# Mutating a nanobody against an Acinetobacter GGDEF domain

The target is a GGDEF domain-containing protein from Acinetobacter baumannii, and the sequence may cover just one domain of it.

Target sequence: MICAAQDARTLGAVLYVDIDNFKTVNDARGHAVGDQLLRIAAGRLVAVVGAQGSVARLGGDEFVILLDDLGLDACGATARALAVAERIRATLADKMLIEDQRYYATTSIGVALTARLPSVESVHD

Starting nanobody: QVQLQESGGGLVQAGGSLRLSCAASGSISSILIMGWYRQAPGKQRELVAHSTITGRTKYADSVKGRFTISRDNAKNTVYLQMNSLKPEDTAVYYCNAGAEWVNRPPLYYWGQGTQVTVSS

Predicted structure:
């Protein structure tokens, strides 16, 4: 694959993070345990992302991460976004201690590159 | 700042249809969830429907099967197709957009509201 240089704007990425089987945890252990699991997950996502991006909840078991400033090259930006996604997968796979019991989660992560501004739509004005 | 421009409200007979739209402009990179709330006179504002940038939707039980939310992420616009309208759907409908940030304060914006009136 040939990586083409983008224009002068820095690339970003959106990471779509789902916690697998979260409904099962709520059904089996109650919403209080599910809420604590989400709180632990949110904290780990913030720790991985640090100052390089922003973390949001979309509801339920879904988070979105916005990464900024991934460089000008699409291949390089993709590699950096995937490295963050792998760190997220690994940290969320570590055990979680909730009410003195161990919980393990898996995650599904989608990755998409973004531009800083939608150039075509901005130019129309 | 984000501005929300609603349109599509009005008066309609029971059983009829309306389509609401809400376009967001301004600092739109922070908008991950868009949707609709409504408030009838003397009642609390309630969620009608919302859509995330990933396409997941949520509906109030009272509108499931009759209302459909859709979202055009390229235009930062959300639509609410309202079918089989009932007099109890009469309310001011408010667009709501924003995100529940974890590592910064949550931030949501509201439109001015658009009146929907369903006559029998």
């Amino acid at each position: 694959m040939i990586c083409a240089a983008q224009d002068a704007r820095t690339l970003g990425a959106v990471l779509y993070v789902d916690i697998d089987n979260f409904k099962t945890v709520n059904d089996a252990r109650g919403h209080a345990v599910g809420d604590q699991l989400l709180r632990i997950a949110a904290g780990r996502l913030v720790a991985v992302v640090g100052a390089q991006g922003s973390v949001a909840r979309l509801g339920g078991d879904e988070f979105v991460i916005l990464l900024d400033d991934l460089g000008l090259d699409a291949c390089g930006a993709t590699a950096r976004a995937l490295a963050v996604a792998e760190r997220i997968r690994a940290t969320l796979a570590d055990k979680m201690l909730i009410e003195d019991q161990r919980y393990y989660a898996t995650t599904s992560i989608g990755v998409a590159l973004t531009a800083r501004l939608p150039s075509v739509e901005s130019v129309h004005d | 700042q984000v501005q929300l421009q609603e349109s599509g409200g009005g008066l309609v007979q029971a059983g009829g249809s309306l389509r609401l739209s809400c376009a967001a402009s301004g600092s739109i990179s922070s908008i991950l969830i868009m949707g609709w709330y409504r408030q009838a006179p003397g009642k609390q504002r309630e969620l009608v429907a919302h859509s995330t940038i990933t396409g997941r939707t949520k509906y109030a039980d009272s509108v499931k099967g009759r209302f459909t939310i859709s979202r055009d992420n390229a235009k930062n616009t959300v639509y609410l197709q309202m079918n089989s309208l009932k007099p109890e759907d009469t309310a001011v409908y408010y667009c709501n957009a924003g995100a529940e940030w974890v590592n910064r304060p949550p931030l949501y914006y509201w439109g001015q509201g658009t009146q929907v009136t369903v006559s029998s």

The site centers on the target strand from Gly53 to Gly59 and the turn leading to Asp61 and Glu62. Neighboring strands contribute Val14, Tyr16, Phe63, Leu66 and Thr114, and a helix adds Val46. The nanobody begins with CDR3 along the central strand, CDR1 by Leu58 and CDR2 by the acidic turn. Numbering is sequential along each chain.

All structures here are computed, and every binding outcome is a prediction from a modeled interface, not a measurement.

## Trial 1: Ser29 to Phe, Glu100 to Pro

In a word, the prediction for this pair is better. Pro100 keeps the backbone hydrogen bond that Glu100 makes with target Arg57 and adds packing on Ala56 and Leu58. Its rigid, nonpolar ring plausibly suits this hydrophobic patch, although binder Val102 loses contact with target Val46 and Ala56. Phe29, like the serine, only grazes target Leu66. The two mutations go forward together as the current lead.

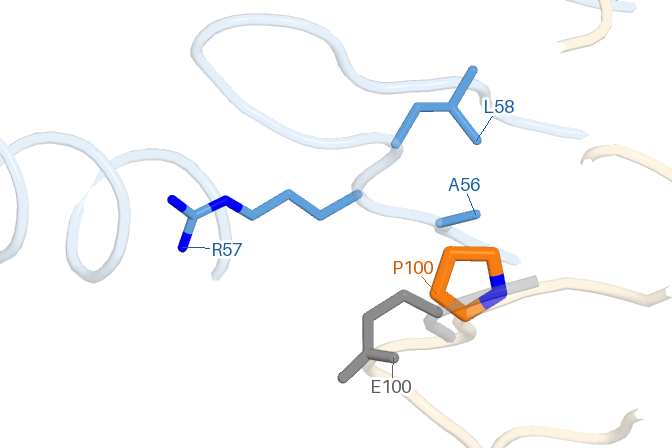
Glu100 to Pro beside target Ala56, Arg57 and Leu58, with the old side chain gray, the new one orange and target residues blue. Here and below, any dashes link polar atoms that lie close in one sampled model; the description keeps to bonds found in a majority of the models.

## Trial 2: Thr54 to Met, Asn103 to Asp

The modeled complex suggests that these mutations loosen binding compared with the current lead. Met54 packs more widely but cannot make threonine's hydrogen bond to target Glu62. Asn103 hydrogen-bonds to the backbone of target Gly53 and Val55, whereas Asp103 retains only packing on Val46. Aspartate lacks the amide's hydrogen-bond donor, which may explain that loss.

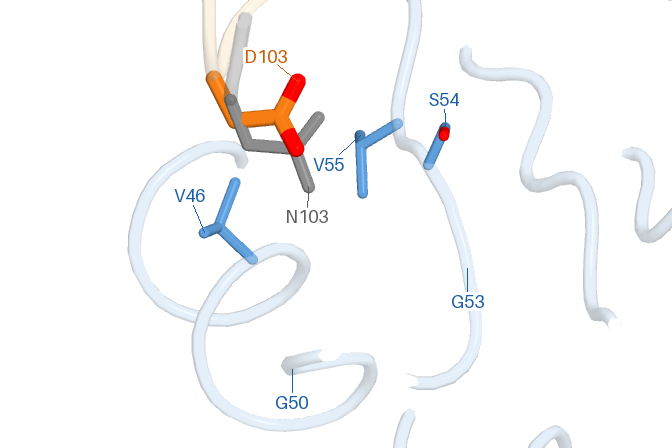
Asn103 to Asp near target Val46, Gly53, Ser54 and Val55.

## Trial 3: Phe29 to Ser, Pro100 to Gly, Tyr108 to Asp

Relative to the current lead, this set is predicted to strongly disfavor complex formation. Gly100 keeps the backbone bond to target Arg57 but gives up packing on Ala56 and Leu58. The pose shifts, and binder Leu32 also leaves Leu58. Ser29 makes only glancing contacts, and position 108 has no steady contact either way. A more flexible CDR3 is one possible cause.

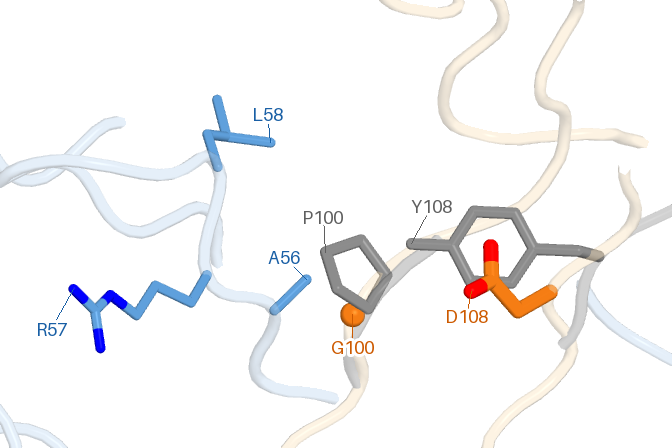
Pro100 to Gly and Tyr108 to Asp, with target Ala56, Arg57 and Leu58.

## Trial 4: Phe29 to Tyr, Arg56 to Phe, Asn103 to Asp

Summed up briefly, the prediction for these three is far worse. Binder Arg56 forms a salt bridge with target Glu62 and a hydrogen bond to the Gly59 backbone, neither of which phenylalanine can supply. The nanobody adopts a different pose, with Phe56 on target Val14, Ala112 and Thr114, and with Tyr29 and Asp103 lacking steady contacts.

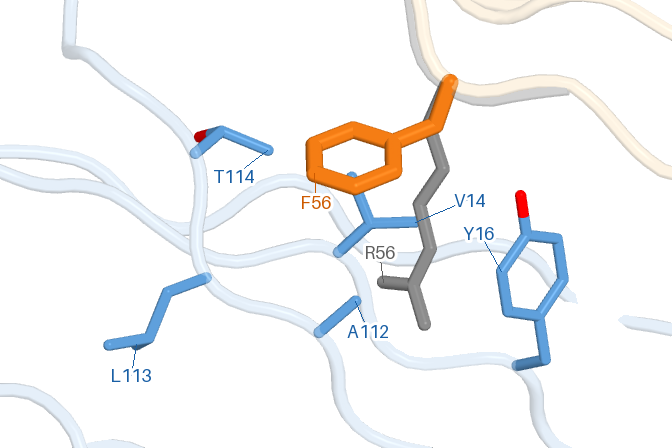
Arg56 to Phe near target Val14, Ala112 and Thr114, with the old binder laid onto the new pose.

## Trial 5: Asn103 to His, Arg104 to Val

In the model, this pair loosens binding greatly. His103 preserves asparagine's packing and its bond to target Val55, but not the bond to Gly53. Val104 has no polar side chain to replace arginine's hydrogen bond to target Ser54. This end of the strand appears to need well-placed polar partners.

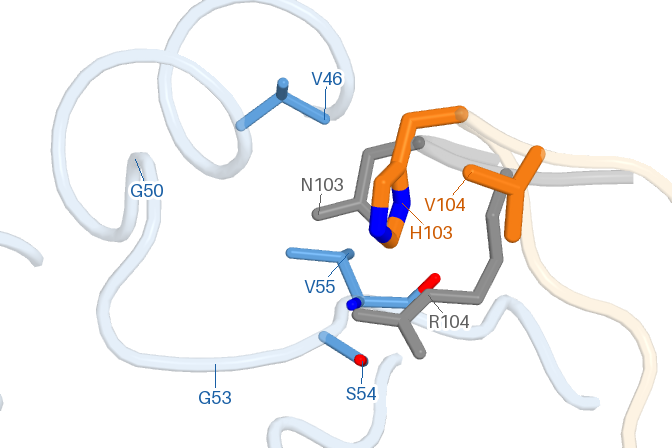
Asn103 to His and Arg104 to Val beside target Val46, Gly53, Ser54 and Val55.

## Trial 6: Val102 to Leu, Arg104 to Lys

Against the current lead, these mutations are expected to favor complex formation. Leu102 keeps valine's backbone bond and packing with target Val55 and extends to Ala56, Arg57 and Phe63. Lys104 preserves the hydrogen bond to target Ser54. Leucine's longer hydrophobic reach is the likelier explanation, though the two are not tested apart. Both enter the current lead.

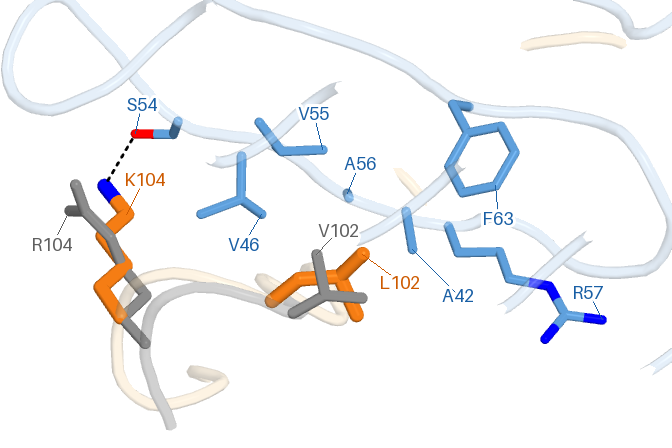
Val102 to Leu and Arg104 to Lys along target Ser54 to Arg57, with Phe63 nearby.

## Trial 7: Ile28 to Ser, Phe29 to Tyr, Asn103 to Thr

The short version of this prediction is far worse. In the current lead, Phe29 has settled onto target Val14, Leu66 and Thr114. The pose now shifts and Tyr29 leaves that patch, perhaps because its hydroxyl fits poorly there. The shorter Thr103 loses the bond to target Gly53 and packing on Ser54. Ser28 gains only fleeting contacts.

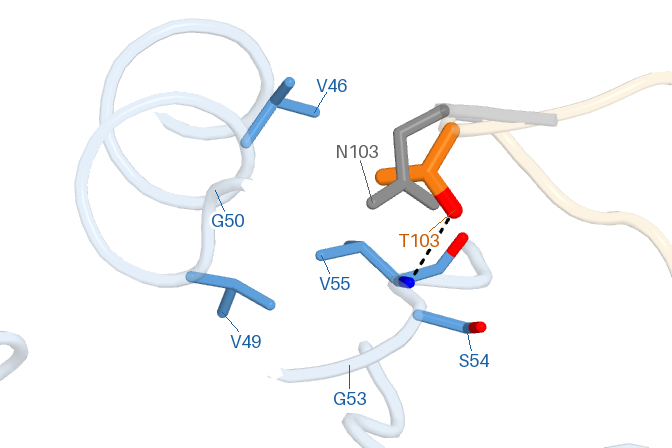
Asn103 to Thr near target Val46, Gly53, Ser54 and Val55.

## Trial 8: Pro100 to Thr, Leu102 to Gly

Modeling suggests that this pair sharply weakens binding. No reliable pose emerges, so the new contacts are unknown. The mutations remove the proline ring from target Ala56 and Leu58 and the leucine from Val55 and Phe63, probably leaving CDR3 both looser and less well packed.

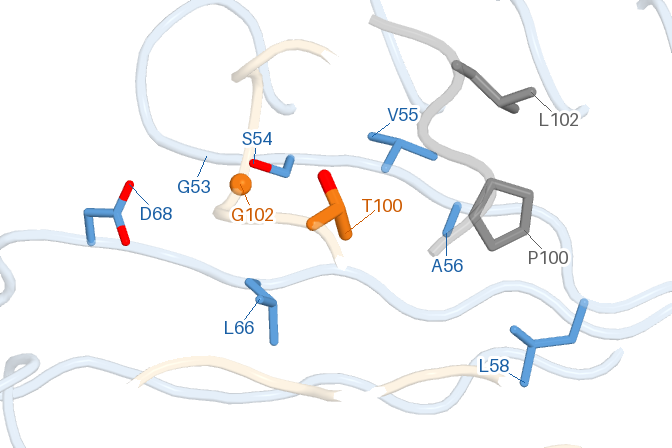
Leu102 to Gly and Pro100 to Thr near target Val55, Ala56 and Leu58, with the variant laid onto the earlier pose.

## Trial 9: Phe29 to Trp, Leu102 to Ala

Compared with the current lead, these changes seem to disfavor the modeled complex heavily. The binder again has no dependable placement. Alanine is probably too short to reach target Phe63, while tryptophan may be too bulky for the Val14 and Leu66 patch. Either could be responsible.

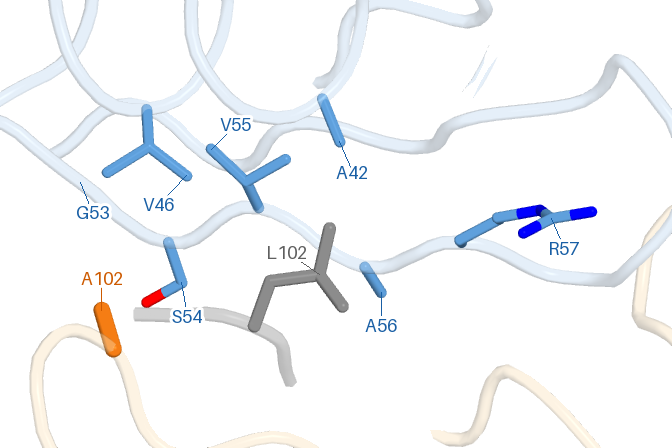
Leu102 to Ala near target Val55, Ala56 and Arg57, with the variant laid onto the earlier pose.

## Trial 10: Ile28 to Asn, Phe29 to Tyr, Trp101 to Ile

This trio's predicted result comes down to far worse, with the pose left uncertain. Trp101 spreads across target Ser54, Val55, Ala56 and Leu66, a surface isoleucine is unlikely to cover. Phe29, which shares Leu66 with it, changes at the same time. Ile28 has no steady contact to lose.

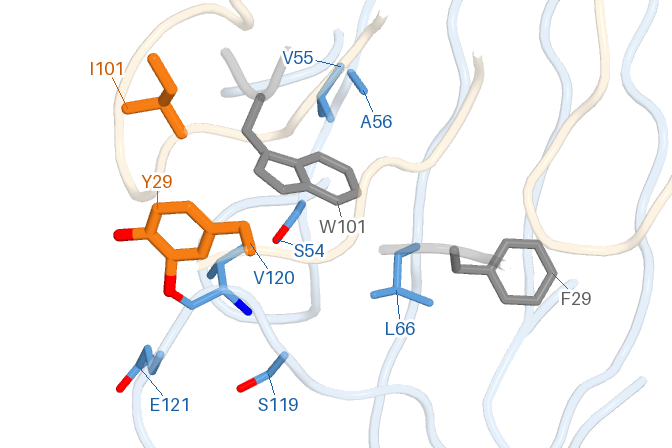
Trp101 to Ile and Phe29 to Tyr, with target Ser54, Val55, Ala56 and Leu66.

## Trial 11: Lys58 to Asp, Leu107 to Glu, Tyr108 to Asp

The modeled complex suggests that these mutations tighten binding. None of these binder positions touches the target steadily before or after, so contacts do not explain the gain. The added negative charge might act at a distance or alter loop shape. Asp108 also appears in trial 3, which hints that it is not the main problem there. All three join the current lead.

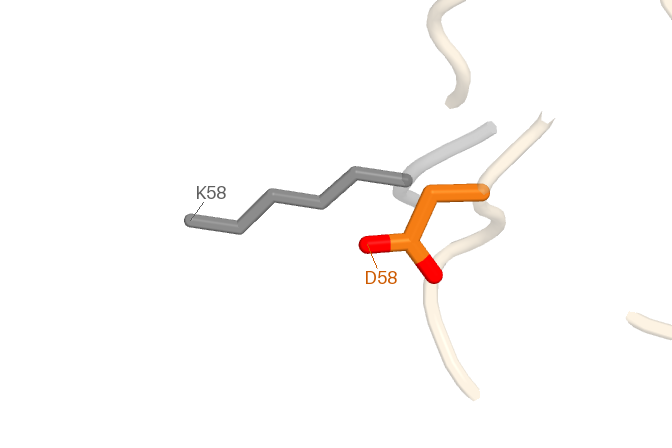
Lys58 to Asp, with no target residue close enough to draw.

## Trial 12: Thr54 to Met, Arg56 to Asn, Pro100 to Val

Relative to the current lead, this combination is computed to disfavor binding strongly. Asn56 hydrogen-bonds to target Glu62 but lacks arginine's salt bridges to Asp61 and Glu62 and its bond to Gly59. Met54 stays on target Tyr16 while losing its bond to Glu62. Val100 makes a backbone bond with target Arg57 but does not pack on Ala56, and binder Phe29 slips off Val14 and Thr114. Leaving the acidic turn without a positive partner is a plausible cost.

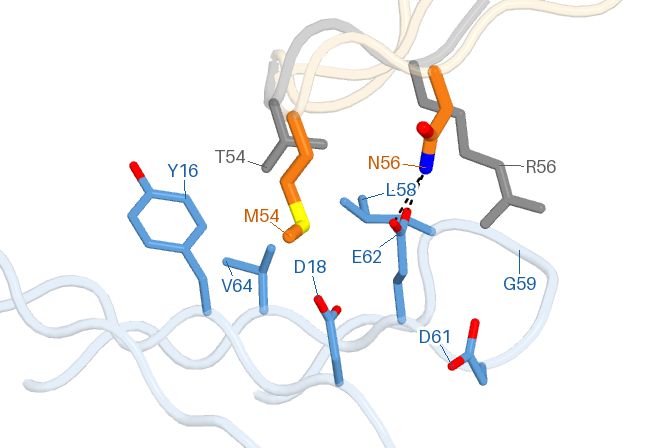
Arg56 to Asn and Thr54 to Met near target Tyr16, Gly59, Asp61 and Glu62.

## Trial 13: Phe29 to Glu, Lys104 to Arg

One word covers the prediction for this pair: worse. Arg104 packs on and hydrogen-bonds to target Ser54 just as lysine does. Glu29 merely brushes Leu66 and abandons Val14 and Thr114, as might be expected of a charge on a largely nonpolar patch. Binder Arg56 also loses its salt bridge with target Glu62.

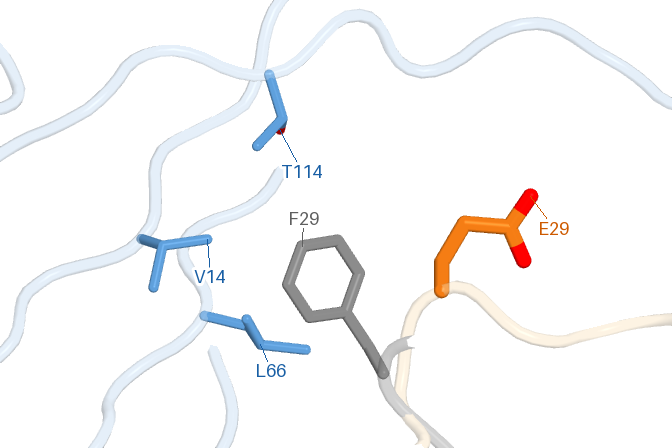
Phe29 to Glu beside target Val14, Leu66 and Thr114.

## Trial 14: Phe29 to Ile, Leu32 to Tyr, Asn103 to Lys

According to the model, these mutations loosen binding substantially, and no trustworthy pose remains. Lysine is probably too long to reproduce Asn103's bonds to target Gly53 and Val55. Ile29 removes the aromatic ring from the Leu66 patch, and Tyr32 may crowd target Leu58. Their effects cannot be separated.

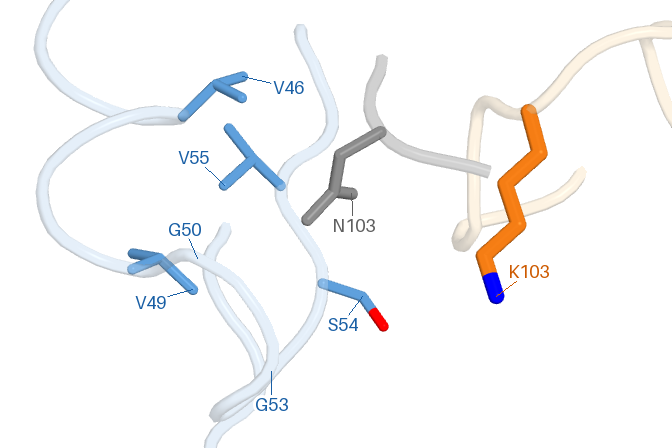
Asn103 to Lys near target Val46, Gly53 and Val55, with the variant laid onto the earlier pose.

## Trial 15: Leu32 to Tyr, Thr52 to Glu, Arg56 to Leu

Next to the current lead, this set is predicted to make complex formation much less favorable. The model cannot place the binder with confidence. Leu32 and Thr52 both rest on target Leu58 in the lead, and their replacements are larger. Glu52 also brings negative charge toward target Asp61 and Glu62 just as Leu56 removes their positive partner, which could cause repulsion.

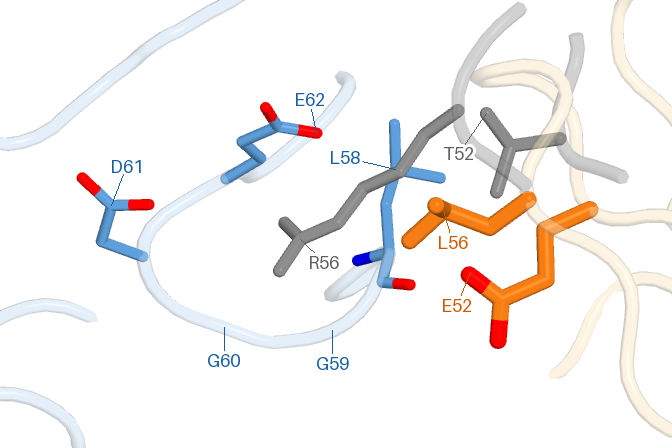
Arg56 to Leu and Thr52 to Glu beside target Leu58, Asp61 and Glu62.

## Trial 16: Trp101 to Ser, Leu102 to Asn

Put briefly, the computed outcome for these two is far worse, and the binding pose is unresolved. Smaller polar side chains replace the residues that cover target Val55, Ala56, Phe63 and Leu66. Backbone bonding to Val55 remains chemically possible, but it is probably insufficient without the surrounding hydrophobic packing.

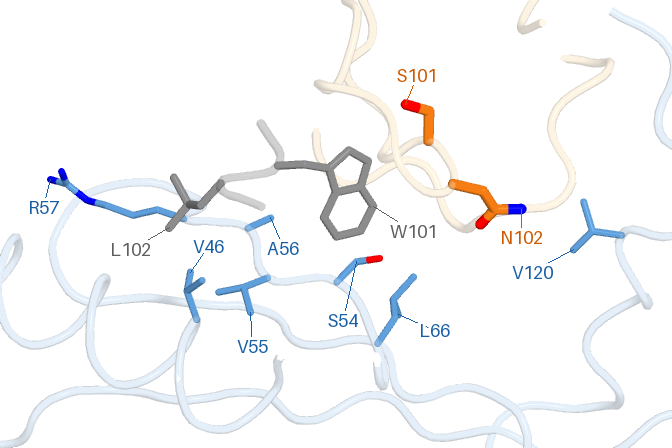
Leu102 to Asn and Trp101 to Ser near target Val55, Ala56 and Leu66, with the variant laid onto the earlier pose.

## Trial 17: Phe29 to Ser, Lys104 to Arg

The modeled complex points to looser binding for this pair. Arg104 again matches lysine's contacts with target Ser54, while Ser29 has no steady contact in place of phenylalanine's packing on Val14, Leu66 and Thr114. Losing the ring is the likelier cause, although trial 13 also carries Arg104, so a contribution from it cannot be excluded.

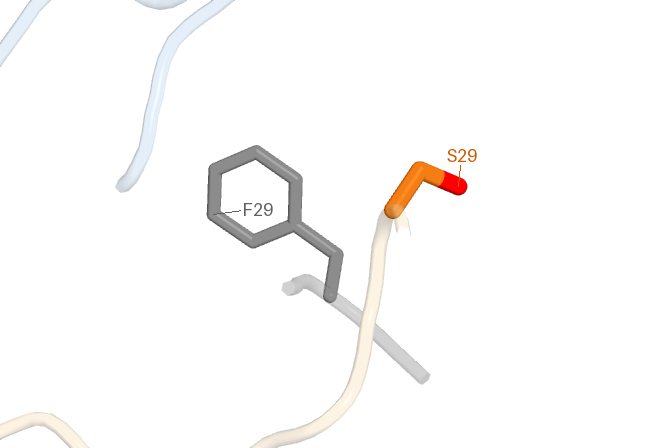
Phe29 to Ser, with the old binder laid onto the new pose and no target residue close enough to draw.

## What this target wants from a binder

The best design is the one from trial 11, carrying Phe29, Asp58, Pro100, Leu102, Lys104, Glu107 and Asp108. It is predicted to bind far better than the starting nanobody, with a confidently modeled interface.

Final sequence: QVQLQESGGGLVQAGGSLRLSCAASGSIFSILIMGWYRQAPGKQRELVAHSTITGRTDYADSVKGRFTISRDNAKNTVYLQMNSLKPEDTAVYYCNAGAPWLNKPPEDYWGQGTQVTVSS

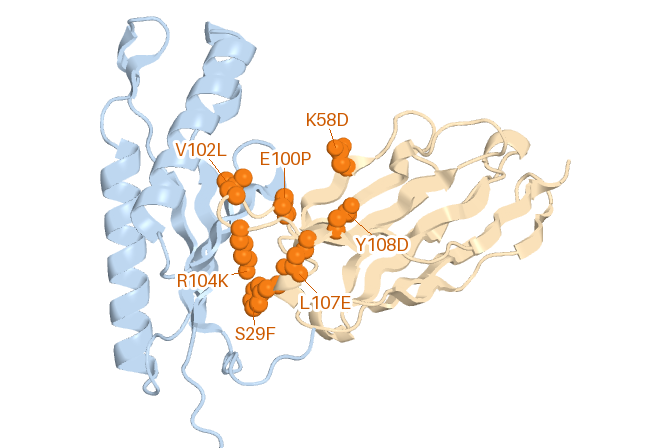
The final complex, with the target pale blue, the binder pale orange and side chains that differ from the start as orange spheres.

The predictions favor a CDR3 that pairs with the target's central strand and covers its nonpolar surface. That means a rigid Pro100 on Ala56, a broad aromatic Trp101 reaching Leu66, and a hydrophobic Leu102 reaching Phe63. Asn103 supplies a neutral amide for the backbone of Gly53 and Val55, and Lys104 a hydrogen-bond donor for Ser54.

Around this core, they favor Phe29 on target Val14, Leu66 and Thr114, and modest side chains at binder positions 32, 33 and 52 around target Leu58. The acidic turn is best met by the hydroxyl of Thr54 and the positive charge of Arg56. Acidic residues at binder positions 58, 107 and 108 help as a group, for reasons the contacts do not reveal.

The predictions argue against shrinking the side chains at binder positions 101 and 102, replacing Pro100, Asn103 or Phe29, and removing the charge at 56. Because every trial combines mutations, these preferences are inferred from patterns across trials rather than from any single substitution.